# Side-chain swaps in a minibinder against bovine interleukin-2

The target is interleukin-2 from Bos taurus.

Target sequence: APTSSSTGNTMKEVKSLLLDLQLLLEKVKNPENLKLSRMHTFDFYVPKVNATELKHLKCLLEELKLLEEVLNLAPSKNLNPREIKDSMDNIKRIVLELQGSETRFTCEYDDATVNAVEFLNKWITFCQSIYSTMT

Starting binder: SIKEEYLKILREILATVEKVKNNPELVKTGWQKKRLERFEELANVIIEDVKKAPDSDEAKLELERQFISVLKKLVAILIEQIKKKAKKKKEQQ

Computed backbone of the complex, before any changes:
């Protein structure tokens, strides 16, 4: 595949992923969620901070499954389950496209855990860092 | 009762986690053990919340049922990941 065309598509996918994560964060932060304090009971691991390569997005998928199940707890009049599902599916599709066929990487995580908001902020920062290295 | 049913499920979750956590063929790293222990801590929090909930508080009990359902799924996901990594490492040897 042409490298300039491939690089441009990769940058678009990373930006799309970043926007999806930001949208998801805004839904998680919604103060109308009656279960907000209980959502913070579920802890998430994030990758070690020096990981700035696309291969680490695999680690997002493992924790994303956990996040999706936690978000399904929300009493949903104030949280649109369809929008959550669509965002999750799109994130999964983009991550799978970005990591390609090379999946031998083993995820390493920081010892500390974070709540859902911190988890999303960390991955948003990660995607911002990746996007920066591509520009 | 509904509370007894919930407590039974939570105790089954704890028993499953304990069995996997103490299996050296499956759990090879401190990381895996630590994550299983975090789920044990959560299960115990939910157990206490279920015990404290009045039998008549249907909304609270439904909330706890939902947390139990999510915890059960999370434990299953983690255990499957642990088994997959253990199988892959055995094949390399």
């Amino acid at each position: 595949a042409p490298t300039s065309s491939s690089t441009g598509n990769t940058m678009k996918e990373v930006k799309s992923l970043l926007l999806d994560l930001q949208l998801l964060l805004e839904k998680v932060k919604n103060p109308e969620n009656l279960k907000l304090s209980r959502m913070h009971t579920f802890d998430f691991y994030v990758p070690k901070v020096n990981a700035t390569e696309l291969k680490h997005l695999k680690c997002l998928l493992e924790e994303l499954k956990l996040l999706e199940e936690v978000l399904n707890l929300a009493p949903s009049k104030n949280l649109n389950p369809r929008e959550i599902k669509d965002s999750m599916d799109n994130i999964k599709r983009i991550v799978l496209e970005l990591q390609g066929s090379e999946t031998r990487f083993t995820c390493e995580y920081d010892d500390a855990t974070v709540n859902a908001v911190e988890f999303l902020n960390k991955w948003i920062t990660f995607c911002q860092s990746i996007y920066s290295t591509m520009t | 009762s509904i509370k007894e049913e919930y407590l039974k499920i939570l105790r089954e979750i704890l028993a499953t986690v304990e069995k996997v956590k103490n299996n050296p063929e499956l759990v090879k790293t401190g990381w895996q053990k630590k994550r299983l222990e975090r789920f044990e801590e959560l299960a115990n929090v939910i157990i206490e919340d279920v015990k404290k909930a009045p039998d008549s508080d249907e909304a609270k009990l439904e909330l706890e049922r939902q947390f139990i359902s999510v915890l059960k799924k999370l434990v299953a996901i983690l255990i499957e990941q642990i088994k997959k990594k253990a199988k892959k490492k055995k094949e390399q040897q």

Every structure here, and every gain, loss or lack of change in binding, is computed rather than measured.

## The middle of helix 2 and the end of helix 3

The first mutant is R38Q/L42I. In the starting binder, our reference, R38 forms a salt bridge with target D43, and L42 rests against target T41 and F42. The mutant is predicted to bind more weakly. Q38 hydrogen-bonds to the backbone of target D43, and I42 reaches only target F42. The lost charge pair or the reduced packing could be responsible, but the two swaps cannot be separated.

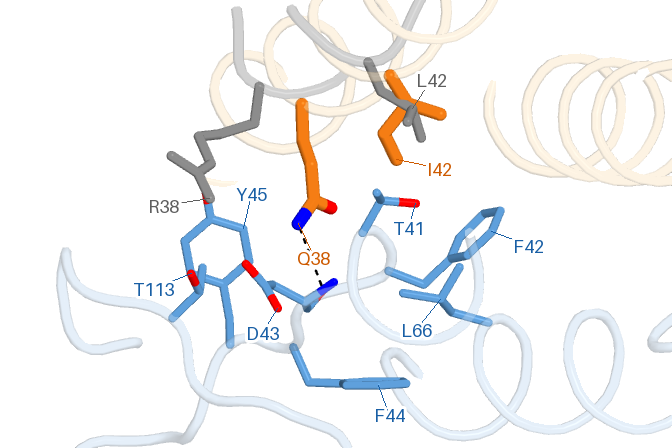
R38Q/L42I near target T41, F42 and D43, with old side chains gray, new ones orange and target residues blue. The close-ups each come from a single predicted structure, whose polar contacts are dashed; the description keeps to bonds found in a majority of the models.

V45E/K85Y changes two binder residues that have no steady contact with the target. Predicted binding is tighter, so this becomes the reference. The binder shifts, and Y85 lies against target E108 and hydrogen-bonds to it, while binder I77 and Q81 pick up target K65 and E62. E45 has no steady partner in this model, which makes the tyrosine the more visible explanation, though the gain belongs to the pair.

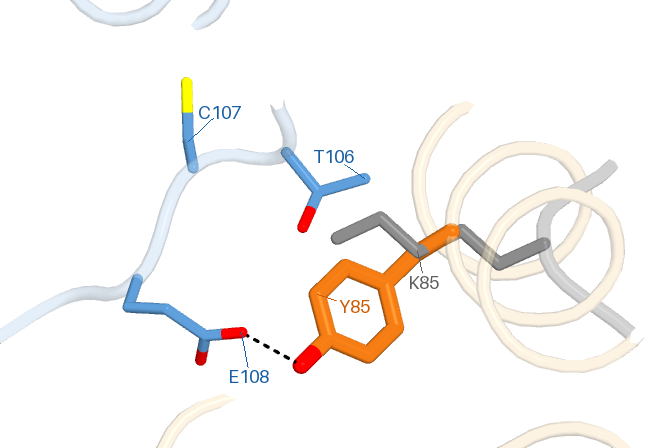
K85Y beside target T106, C107 and E108.

## Helix 3 against the target's helices

L74E puts a carboxylate where the binder's leucine nestles among target F42, L66, E69 and V70. This mutant is predicted to bind far more weakly. It cannot be placed reliably on the target, so there are no new contacts to read. Burying a charge among hydrophobic groups, next to another glutamate, is probably very costly.

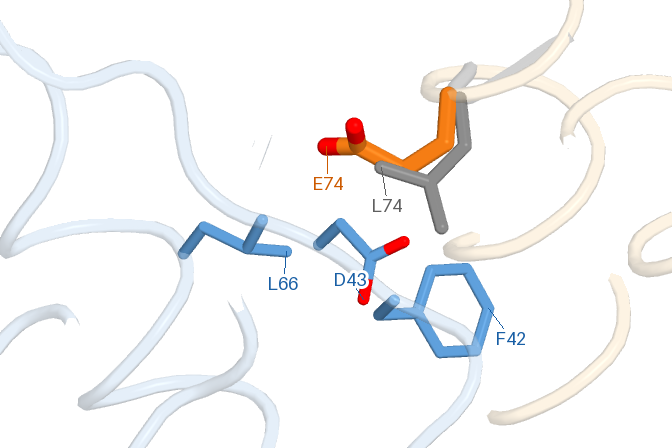
L74E with target F42, D43 and L66, the old binder laid onto the new pose.

F67I replaces a binder ring that touches target R38 and L73. Predicted binding is essentially unchanged, and the reference stays. In a shifted pose, I67 meets target F42 and L73, while target R38 gains a contact with binder L63 and loses its salt bridge to binder D49. These changes may offset one another, and the aromatic ring seems dispensable.

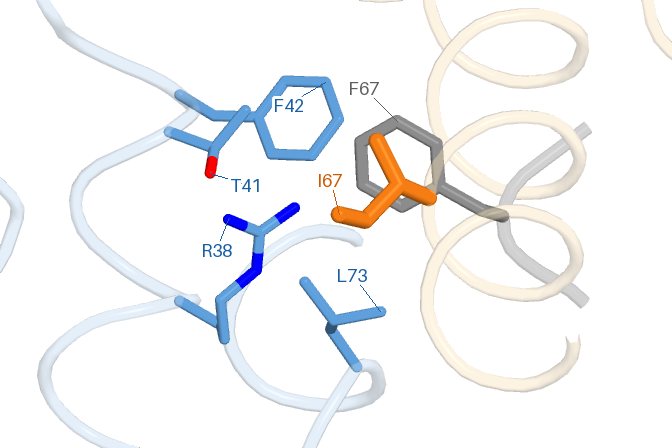
F67I among target R38, T41, F42 and L73.

Binder I77 leans on target K65 and L66, and I77T makes it smaller and more polar. The prediction is much weaker binding. T77 only grazes target K65 and no longer reaches L66. Isoleucine likely supplies the hydrophobic bulk needed to cover that leucine and the aliphatic stem of the lysine.

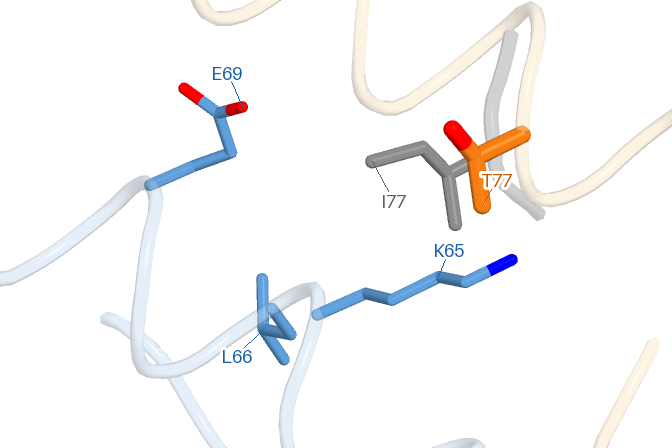
I77T opposite target K65, L66 and E69.

One turn along the helix, Q81K replaces a glutamine that hydrogen-bonds to the backbone of target E62. The lysine mutant is predicted to bind far more weakly. K81 does form a salt bridge with target E62, but it also sits close to target K65, and the pose shifts. The new charge pair apparently cannot make up for that repulsion and the lost backbone bond.

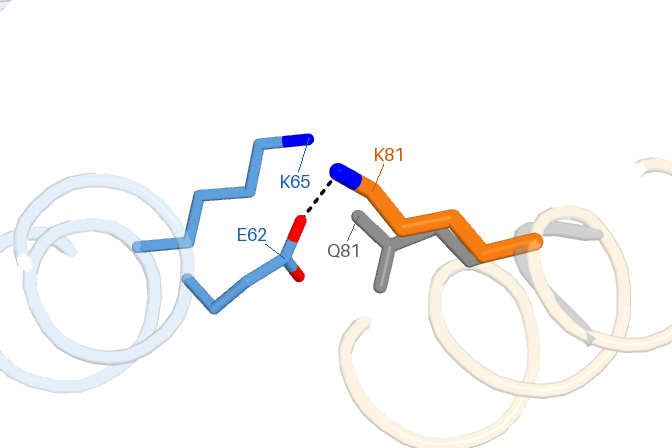
Q81K with target E62 and K65, the old binder superposed on the new pose.

## The target's loops and neighbouring helical surface

W31V/R35L alters two residues on binder helix 2. W31 lies against target Y45 and Y109, while R35 touches target Y45 and pairs with target E63. Together the swaps weaken predicted binding. The binder shifts so that both new side chains meet target Y45 and T113, with V31 also reaching target D111 and L35 target D43. These contacts seem a poor substitute for a broad ring and a salt bridge, though either swap could dominate.

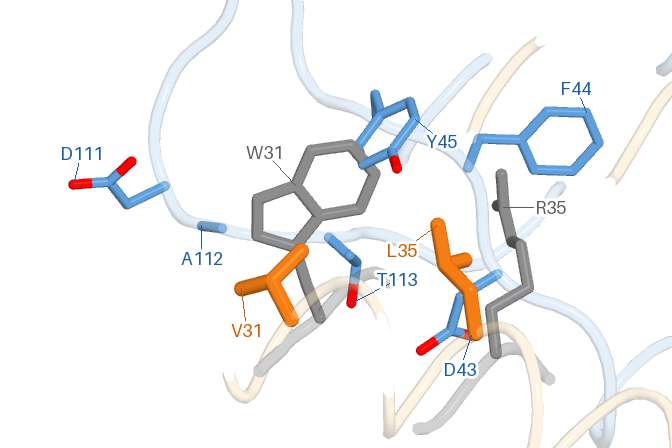
W31V/R35L near target D43, Y45, D111 and T113, the old binder laid onto the new pose.

Y85N shortens the binder side chain that covers target E108 and hydrogen-bonds to it. The mutant is predicted to bind more weakly. N85 finds no lasting partner, and the pose shifts. Asparagine can donate hydrogen bonds but presumably lacks the reach and flat surface needed here. Since binder E45 is still present, this supports a contribution from the tyrosine itself.

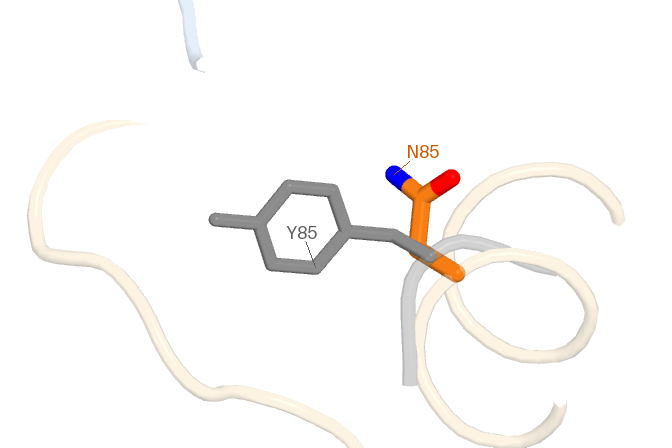
Y85N, with the old binder superposed on the new pose and no target residue close enough to draw.

W31K/L74N introduces polar groups at two binder sites: the tryptophan on target Y45 and Y109, and the leucine among target F42, L66, E69 and V70. Predicted binding is far weaker, and no dependable pose emerges. Loss of hydrophobic packing is the likely cause. That agrees with L74E, but leaves the separate cost of W31K unknown.

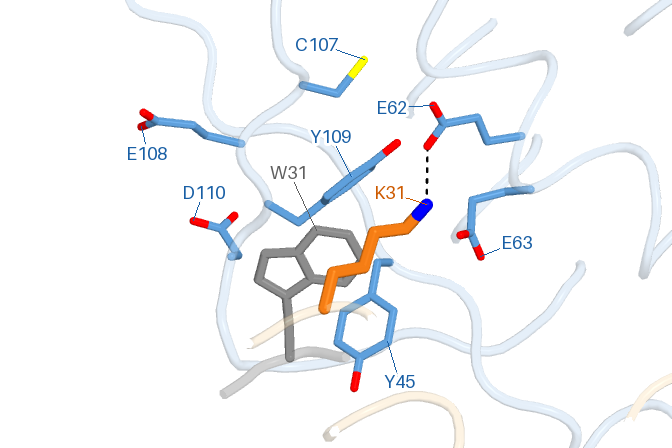
W31K near target Y45, E63, Y109 and D110.

Next is Q81P/K88Q. Binder Q81 bonds to the backbone of target E62, while binder K88 bonds to the backbone of target T103, touches target T106 and sits near target K58. The pair is predicted to bind much more weakly. The placement is too uncertain to interpret, but proline is the natural suspect, since it removes the side-chain hydrogen bond and tends to disrupt helices. K88Q may contribute as well.

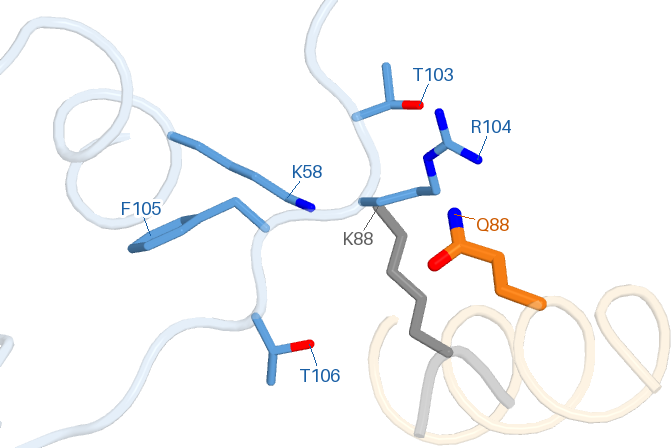
K88Q beside target K58, T103 and T106.

R35L/K73H replaces the binder arginine that engages target Y45 and E63, along with a lysine resting on target E69. Binding is predicted to weaken. The binder adopts a different pose, in which H73 hydrogen-bonds to target E69 and touches target N72 and L73, while L35 has no steady contact. Both mutants containing R35L fare worse, suggesting that the arginine matters, although neither tests it alone.

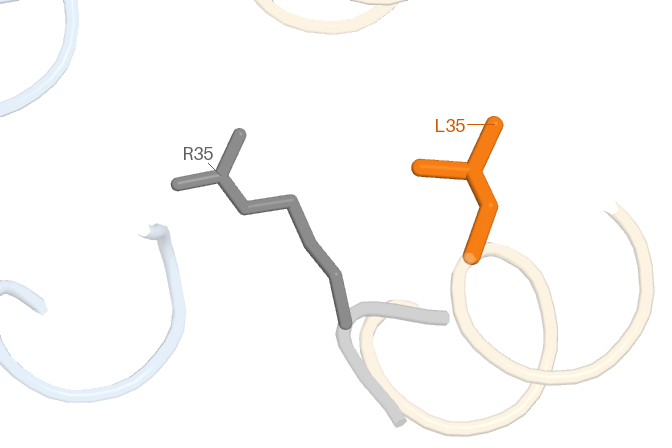
R35L, with the old binder laid onto the new pose and no target residue within drawing range.

K88I removes the binder's positive charge near target K58, at a position that also contacts target T106 and the T103 backbone. This mutant is predicted to bind more tightly and becomes the reference, retaining V45E/K85Y. I88 keeps the contact with target T106, and binder K89 now joins it there. Relief of charge repulsion plausibly outweighs the lost hydrogen bond.

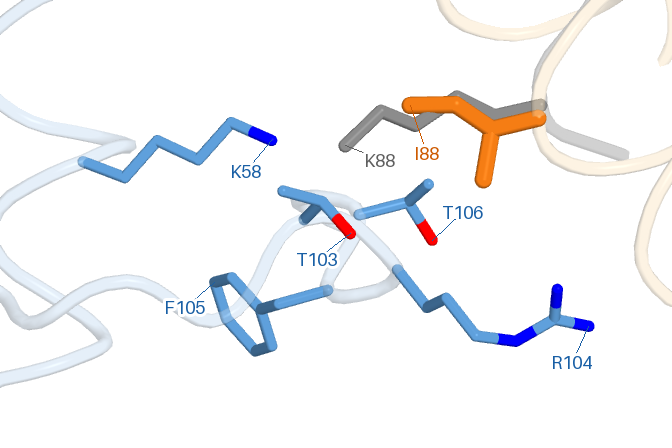
K88I with target K58, T103, R104 and T106.

## Helix 3 beside target R38, M39 and T106

F67E puts an acid in place of the binder phenylalanine, which in this reference touches target R38, F42 and L73. Predicted binding is far tighter, and the swap is carried into the new reference. E67 forms a salt bridge with target R38, hydrogen-bonds to target S37 and fits against target M39 and L73. Given that isoleucine made little difference here, the gain probably comes from polar partners that neither hydrophobic residue could satisfy.

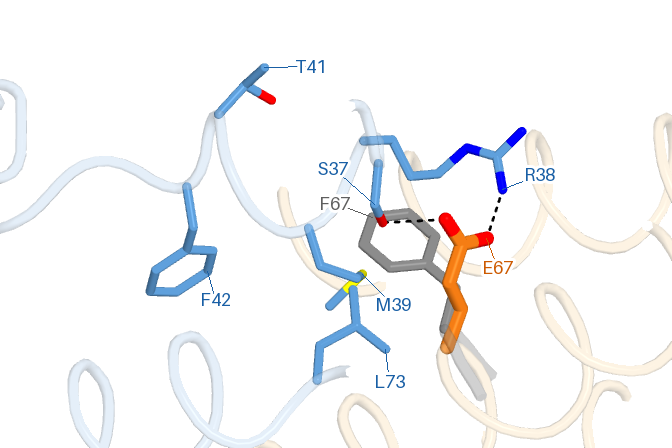
F67E among target S37, R38, M39 and L73.

K89R keeps the charge of a binder lysine that now touches target T106, hydrogen-bonds to it and pairs with target E108. The mutant is predicted to bind about as well as the reference, which keeps its lysine. R89 makes no steady contact, and binder Y85 loses its hydrogen bond, while binder K73 gains a salt bridge with target E69. Either these changes balance or the contacts of K89 count for little.

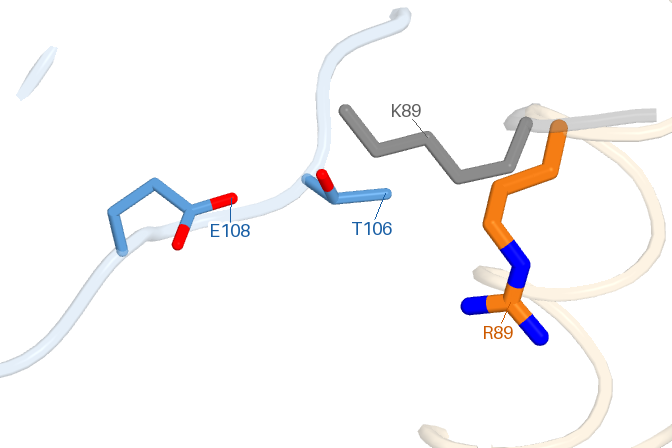
K89R beside target T106 and E108.

L71F enlarges a binder leucine that rests on target M39. The result is weaker predicted binding, so the leucine stays. F71 still touches target M39, and the local contacts do not explain the loss. Further away, binder W31 leaves target Y45 for E108 and binder R35 loses target F42, so the extra bulk may disturb how helix 2 sits.

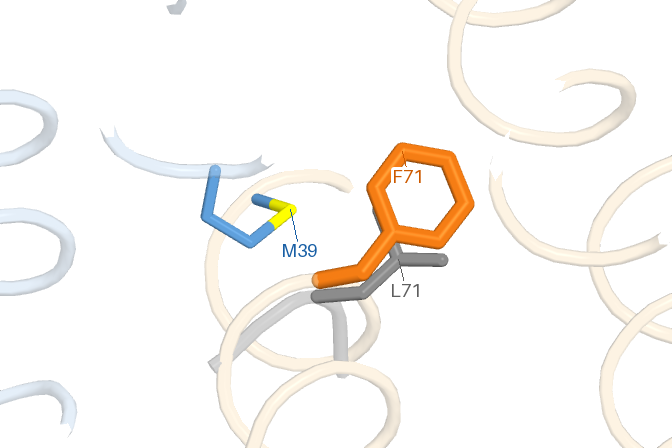
L71F against target M39.

## The interface as a whole

The best design of the series carries V45E/F67E/K85Y/K88I. It is predicted to bind far more tightly than the start, with a confidently modelled interface.

Final binder: SIKEEYLKILREILATVEKVKNNPELVKTGWQKKRLERFEELANEIIEDVKKAPDSDEAKLELERQEISVLKKLVAILIEQIKKYAKIKKEQQ

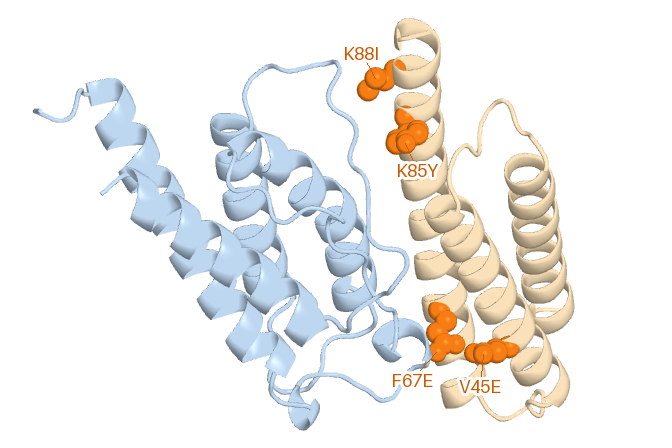
The whole final complex, with the target pale blue, the binder pale orange and side chains that differ from the start as orange spheres.

The predictions favor a hydrophobic centre on binder helix 3, with L74 against target F42 and L66, and I77 against target K65 and L66. Nearby, they prefer a neutral glutamine at binder position 81 for the backbone of target E62. On helix 2, they support keeping the aromatic W31 on target Y45 and Y109, R35 paired with target E63, and binder R38 and L42, although that evidence comes only from double swaps.

Around this centre, the models reward matching the local charge. Target R38 is best served by an acid at binder position 67, and in the final complex it also pairs with binder E45, D49 and E64. At the target loop holding T106 and E108, the preference is for a long, hydrogen-bonding aromatic at binder position 85 and an uncharged, hydrophobic residue at 88. The changes to avoid in the binder, as far as these predictions go, are charged or polar residues at 74, a small polar one at 77, lysine or probably proline at 81, and a bulky ring at 71.